Nanobody design against a DUF1811 family protein

A phenylalanine on one of the target's helices offered the nanobody a broad, nonpolar ring to gather around. The target was a DUF1811 family protein from Polycladospora coralii, possibly a single domain of it. All structures here were computed, and each reported effect rests on a model's rating of the predicted interface, with nothing measured.

Target sequence: MKSYSKMDRSTLLEEIKQLKHDLTKTKENGHDFQESVLTQQLRIARSYLVDPQSITLNKRYAVEDSSHLFHVLYLNGVMAWGKWEGSNETCAIPLSSLILVDNEAAQ

Starting nanobody: QVQLQESGGGSVQAGGSLTLSCAASGYTSSLVYMGWFRQAPGKENEGVAAIKFSSGKLTYADSVKGRFTISRDNAKDTVYLRMNSLKPEDTAIYYCASLAKYPYGSGLNLYWGQGTQVTVSS

Structure prediction before any mutation:
Amino acid sequence: MKSYSKMDRSTLLEEIKQLKHDLTKTKENGHDFQESVLTQQLRIARSYLVDPQSITLNKRYAVEDSSHLFHVLYLNGVMAWGKWEGSNETCAIPLSSLILVDNEAAQ
Amino acid sequence: QVQLQESGGGSVQAGGSLTLSCAASGYTSSLVYMGWFRQAPGKENEGVAAIKFSSGKLTYADSVKGRFTISRDNAKDTVYLRMNSLKPEDTAIYYCASLAKYPYGSGLNLYWGQGTQVTVSS
Repeated sequence: MKSYSKMDRSTLLEEIKQLKHDLTKTKENGHDFQESVLTQQLRIARSYLVDPQSITLNKRYAVEDSSHLFHVLYLNGVMAWGKWEGSNETCAIPLSSLILVDNEAAQ
Repeated sequence: QVQLQESGGGSVQAGGSLTLSCAASGYTSSLVYMGWFRQAPGKENEGVAAIKFSSGKLTYADSVKGRFTISRDNAKDTVYLRMNSLKPEDTAIYYCASLAKYPYGSGLNLYWGQGTQVTVSS
């Protein structure tokens, strides 16, 4: 698989553009599996553009495509580790899945 | 939360057959899809075949239709890719992929196997 961590920024941005193009094309073709894989790959690739210092630990964040908040406990690589509202299980989501607009305004 | 292990790769001559398997373990009750991708040197990652767990719907790339068959063993959380009439162009690293539901919301988590090499010589 491609290693986004080893790409320079310009190469990563080009890869993100390609993923977006492929996702649009796949949605037109109705290939549910490939659409879902590309969506998650895009979230991972975009997470390498997120400044980890923009994320406040022990704070609950809204999450893309979820009605539940995610309580961030720690970061590891491009993943936010924490707990979904209403769950005691620790799990990880990509950093780009966190809705950060309010956090940038608060800094 | 889900681990995937591929097996069954190897070398065959053109016209031969191989069957790949991918065993899923961990929190497998959340699986929605399993399928196969492949990557040949210098080429983009290509979706090969997939199965949707809720409906059993099968999807194939045009390049493999009629030659490859994906199937599932529900009792073992294992999918198989039977590859017949292999061509040198099928030479690639084959990756198993799975999508599982997040506990909340509509998102899906993506899990990959480590890949298995298939080499088809003329």

Numbering runs sequentially along each chain and follows no antibody scheme. That phenylalanine, target F33, lay against binder Y33, F37, A50 and L99. Binder L110 and W112 covered the neighboring helical surface around target V37, while CDR3 residues 102 to 106 reached toward target I93, W84 and the loop bearing D65. Each candidate was built on the reference, meaning the best design so far, and compared with it. All changes were to the binder.

G107Q, in CDR3, was predicted to strengthen binding greatly. The glycine had only grazed target D65, whereas the glutamine hydrogen-bonded to target Q40 and S97 and rested against R43. An amide can both donate and accept hydrogen bonds, which probably suited this polar gap between helices. Binder W112 also gained a hydrogen bond to target Q41. This candidate became the reference.

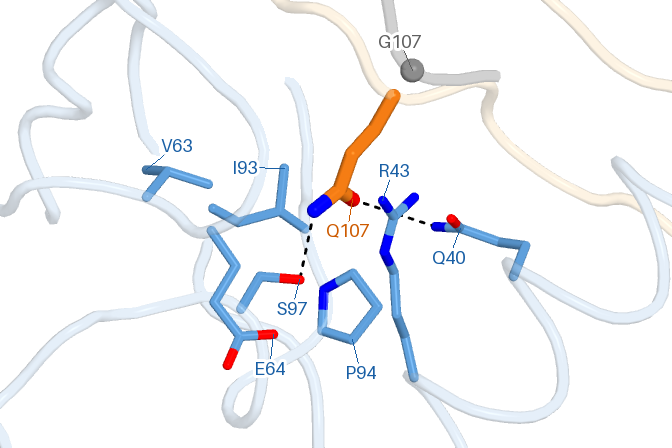
G107Q near target Q40, R43 and S97, with the old side chain in gray, the new one in orange and target residues in blue. In every panel, a dashed line is a polar contact in that particular model; the description keeps to bonds found in a majority of the models.

S106R, one position earlier, outperformed the reference in silico. The serine had hydrogen-bonded to the backbone of target D65 and touched S66. With arginine, the two backbones were hydrogen-bonded and the side chain formed a salt bridge with D65. Pairing a long, positive side chain with this acidic loop residue was the likely benefit, and R106 was carried forward.

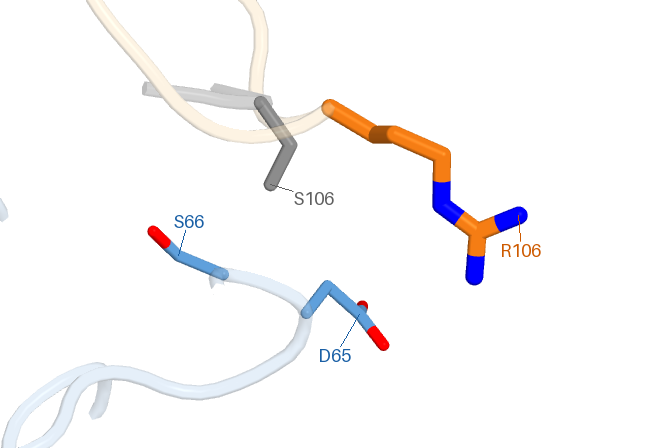
S106R beside target D65 and S66.

M34L+R106N+L108T ranked far lower. Binder N106 kept the backbone hydrogen bond to target D65 but, being neutral, lost the salt bridge. T108 preserved the leucine's backbone bond to target Q40, and L34 in CDR1 gave up a faint contact with target F33. Binder Y102 also slipped off target A92 and I93. The missing charge may have contributed, but the effects could not be separated, and none of these changes was kept.

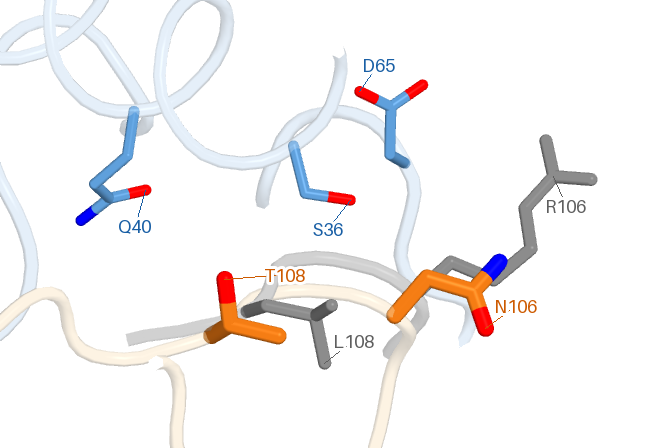
L108T and R106N with target S36, Q40 and D65.

With T59Q, in CDR2, the design underperformed in silico. Like the threonine, the glutamine lay against target H31, and it added a hydrogen bond to the backbone of target F33. The contacts did not explain the decline, which showed that an extra hydrogen bond need not improve a prediction. The reference kept T59.

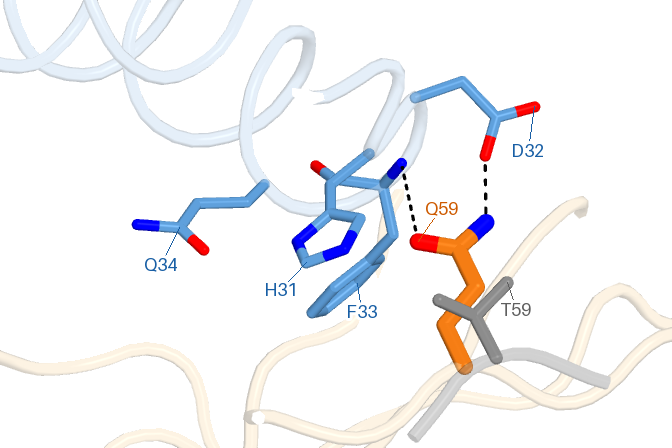
T59Q next to target H31, D32, F33 and Q34.

Y102R was predicted to weaken binding sharply and was dropped. The tyrosine had covered target C91, A92 and I93 on a strand and hydrogen-bonded to the A92 backbone. Arginine retained only the I93 contact, and binder Q107 lost its hydrogen bond to target Q40. A flexible, charged side chain seemed a poor substitute for the ring on this largely nonpolar patch.

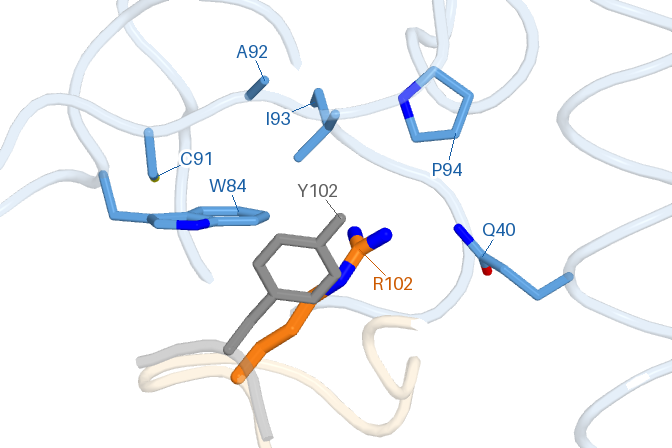
Y102R facing target W84, C91, A92 and I93.

A97V+Y102E+Y104G ranked about level with the reference. Binder V97, replacing an alanine that had just reached target F33, sat against both F33 and V37. E102 kept only target C91 from the tyrosine's patch, and G104 traded the ring's contacts with target H68 and W84 for glancing ones. Elsewhere, binder E44 formed a salt bridge with target K25, and binder G47 and R106 hydrogen-bonded to target Q34 and H68, respectively. Gains may have offset losses, so neither tyrosine was indispensable in this combination. The reference stayed as it was.

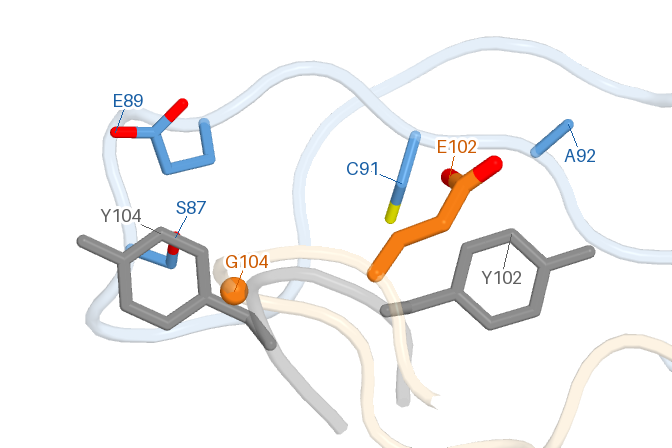
Y102E and Y104G near target S87, E89, C91 and A92, with the old binder laid onto the new pose.

Q107A underperformed by a wide margin in silico. Alanine could neither hydrogen-bond to target Q40 and S97 nor reach R43, and it merely brushed D65, as the original glycine had. This supported the inference that the glutamine's reach and polar tip mattered, and Q107 remained.

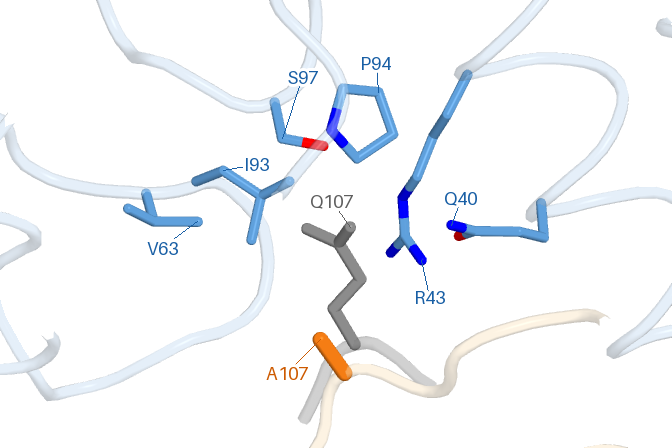
Q107A among target Q40, R43 and S97.

G35V, in CDR1, ranked far lower and was discarded. The glycine had been in marginal contact with target F33, and with valine the model could not place the binder reliably. A branched side chain may have crowded the space for F33 or disturbed the nanobody's fold, but there were no dependable contacts to test either idea.

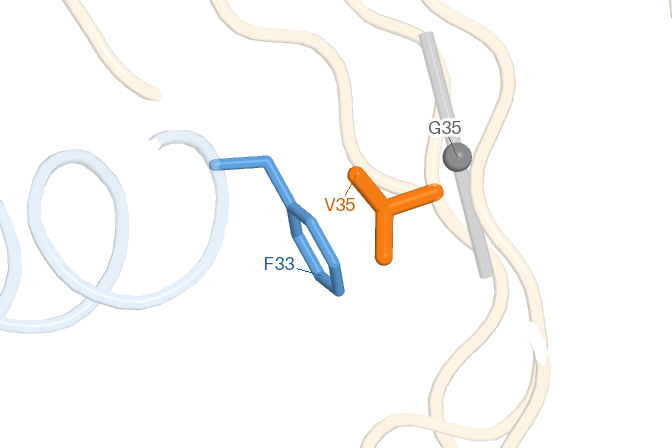
G35V near target F33.

For Y102W, the prediction was much weaker binding. Tryptophan touched target C91 but lost A92, I93 and the tyrosine's hydrogen bond to the A92 backbone. Binder Q107 again let go of target Q40, bonding to the backbone of target E64 instead. Aromatic character alone was apparently not enough, and the larger ring may have shifted the loop. The tyrosine was retained.

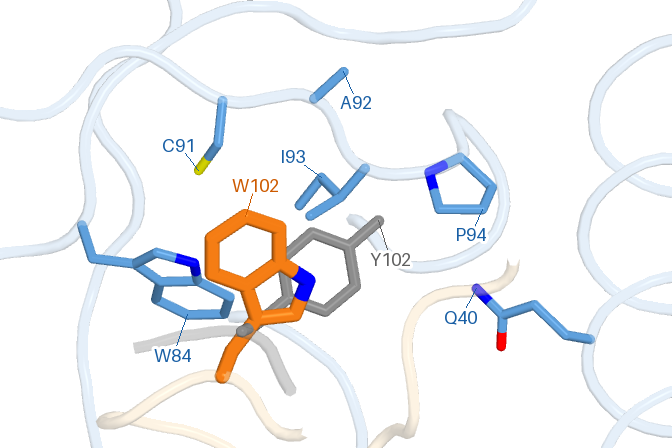
Y102W alongside target W84, C91, A92 and I93.

L99E+Y102F+N109R fell far below the reference in the ranking, with no trustworthy arrangement of the complex. Binder L99 had nestled against target F33, S36 and V37, where a charge would be expected to fit badly. Phenylalanine removed the hydroxyl from position 102, and arginine added bulk where N109 had skimmed target Q40 and A92. Any of these could have been responsible, and all were set aside.

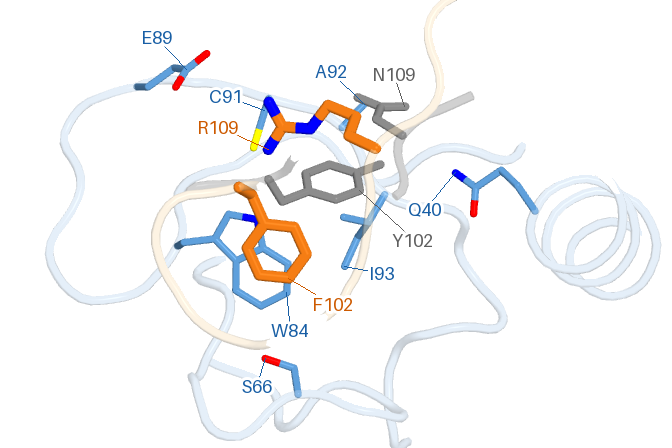
Y102F and N109R with target Q40, C91, A92 and I93.

Y33D, in CDR1, was predicted to weaken binding substantially. The binder's tyrosine had lain against target D32 and F33, while the aspartate touched only F33. It plausibly covered that ring less well and also brought a negative charge near acidic D32. The change was not kept.

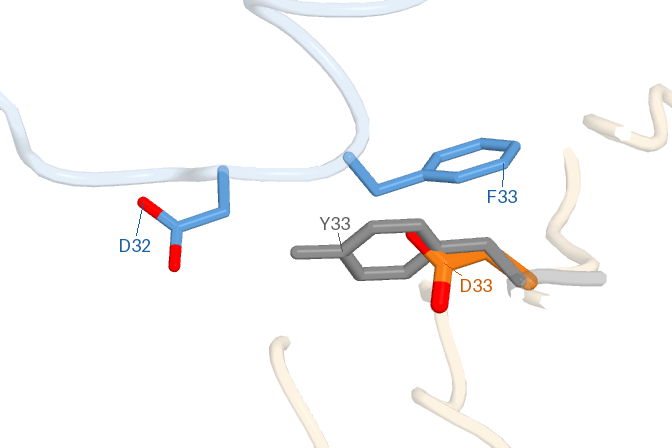
Binder Y33D opposite target D32 and F33.

Y102D+Y104E+G105D underperformed heavily in silico, and the model found no convincing placement. The tyrosines had covered the target's C91 to I93 stretch, H68 and W84, and the glycine had lain lightly beside target D65 and S66. Clustered acids may have been repelled by target D65 and E89, although the loss of both rings or of glycine's flexibility could also have mattered. The reference stood.

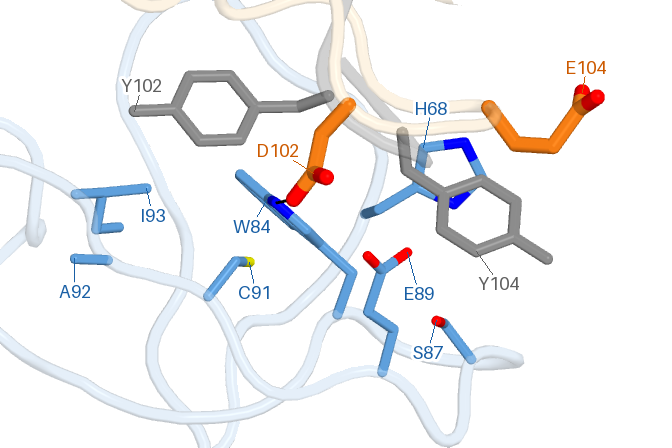
Y102D and Y104E near target H68, W84, E89 and C91.

A97V+Y104K+Q107Y ranked much lower and was not adopted. Binder V97 touched target F33, and K104 kept target H68 but lost W84. Y107 spread over target R43, V63, W84 and S97 without the glutamine's hydrogen bonds to Q40 and S97. Losing those bonds was a plausible cause, in line with Q107A, though the accompanying changes left this uncertain.

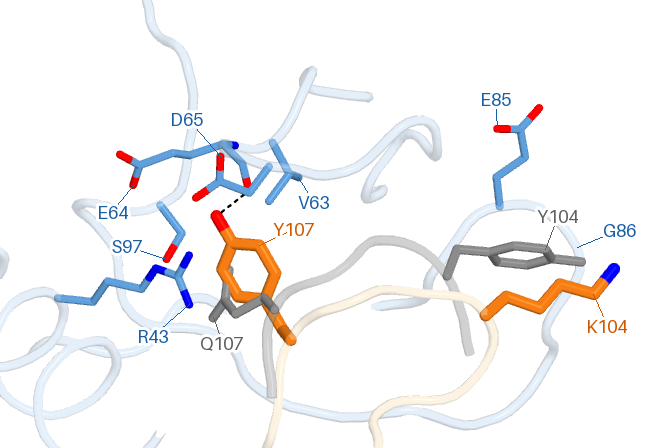
Q107Y and Y104K with target R43, V63, D65, G86 and S97.

Q107W was also predicted to weaken binding greatly. The tryptophan lay against target Q40, R43, V63, W84, P94 and S97 and hydrogen-bonded to the E64 backbone. However, the hydrogen bonds to Q40 and S97 disappeared, as did the backbone bond between binder R106 and target D65. This gap appeared to reward well-placed polar partners over broad coverage, and glutamine stayed.

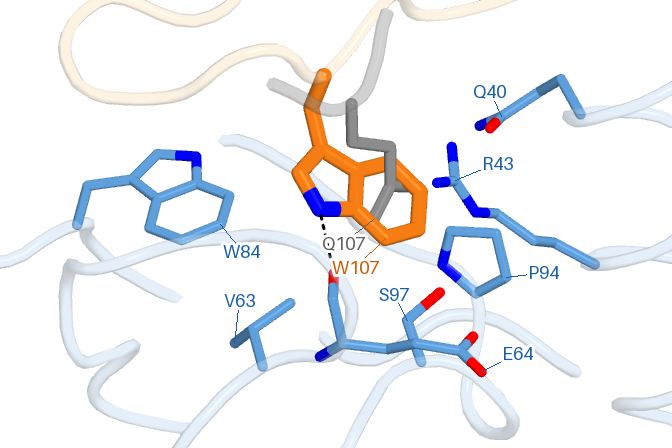
Q107W among target Q40, R43, V63, E64, W84, P94 and S97.

L58T+T59Q+Y104R outperformed the reference in silico. Binder position 58 had no lasting target contact before or after. Q59 stayed against target H31 and added hydrogen bonds to the backbones of D32 and F33. R104 preserved the tyrosine's contacts with target H68 and W84 and hydrogen-bonded to the G86 backbone, as suits a long side chain with a flat, donor-rich tip. Since T59Q alone had ranked lower, the gain presumably depended on one or both of its companions, but neither was tested singly. All three changes entered the reference.

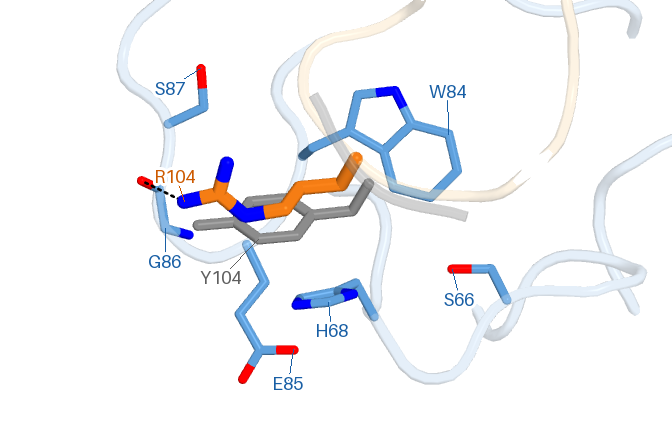
Y104R beside target H68, W84 and G86.

A97M ranked lower than this new reference. The methionine reached target M1 and V37, beyond the alanine's light contact with target F33. Meanwhile binder W112 lost target V37, and binder Q59 lost target H31 and its bond to the F33 backbone. The long side chain may have displaced its neighbors, so A97 was retained.

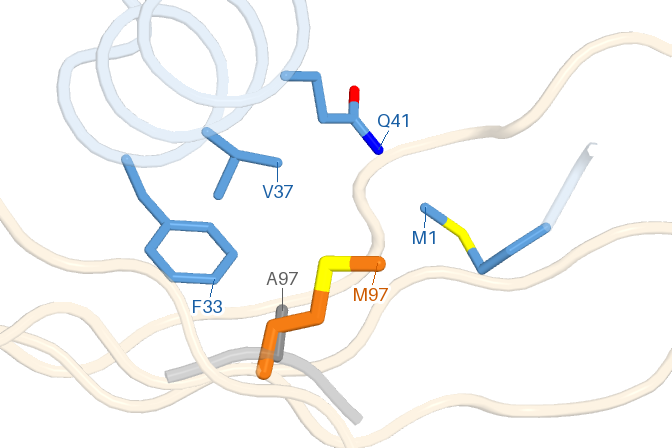
Binder A97M near target M1, F33, V37 and Q41.

A50F+Q59Y+G105Y underperformed severely in silico and yielded no reliable model of the complex. Binder A50 had sat against target F33, Q59 had bonded to the backbone there, and G105 had skirted target D65, S66 and W84. Rings in these close quarters could have caused crowding, but no single change could be blamed, and none was kept.

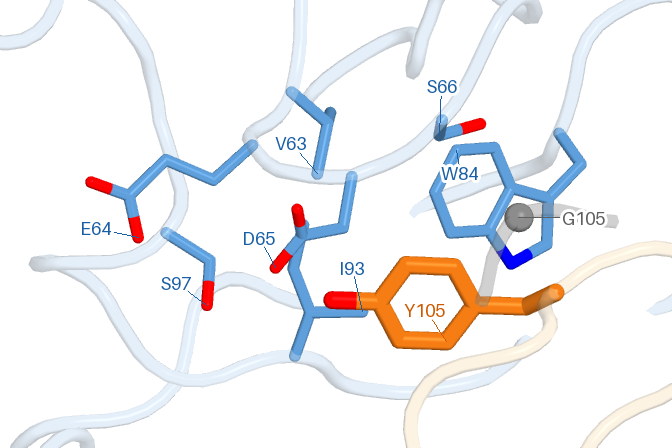
G105Y with target D65, S66 and W84.

The best design overall carried L58T+T59Q+Y104R+S106R+G107Q. It ranked far higher than the starting nanobody, and its interface was predicted with confidence, although binder E44 lay close to the like-charged target D22.

Final nanobody: QVQLQESGGGSVQAGGSLTLSCAASGYTSSLVYMGWFRQAPGKENEGVAAIKFSSGKTQYADSVKGRFTISRDNAKDTVYLRMNSLKPEDTAIYYCASLAKYPRGRQLNLYWGQGTQVTVSS

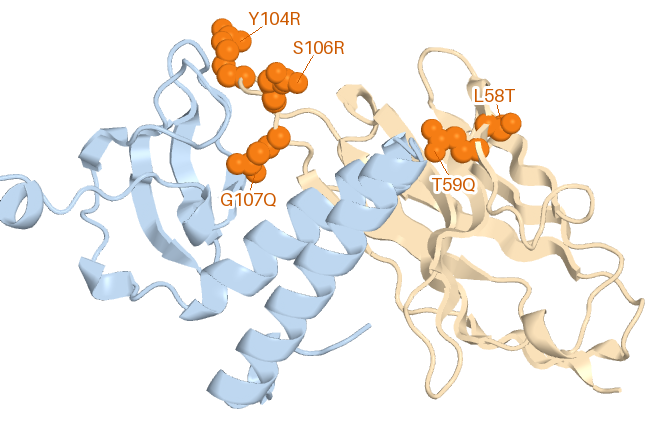
The whole final complex, with the target in pale blue, the binder in pale orange and side chains that differ from the start as orange spheres.

For this target, the predictions favored a snug, mostly nonpolar surface around its F33 and V37, supplied by binder Y33, F37, A50, L99, L110 and W112, with glycine at 35 and a small residue at 97. In CDR3 they favored glutamine at 107 to hydrogen-bond with target Q40 and S97, and arginine at 106 to pair with target D65. Tyrosine at 102 fitted the target's C91 to I93 strand better than arginine or tryptophan. Arginine at 104 and glutamine at 59 were favored only as a set with T58. The predictions argued against shrinking position 107 or giving it a ring, placing an acid at binder 33, and, less certainly, clustering acids in CDR3 or adding bulk at 50 and 105. Extra contacts tended to be disfavored when they came at the cost of existing hydrogen bonds.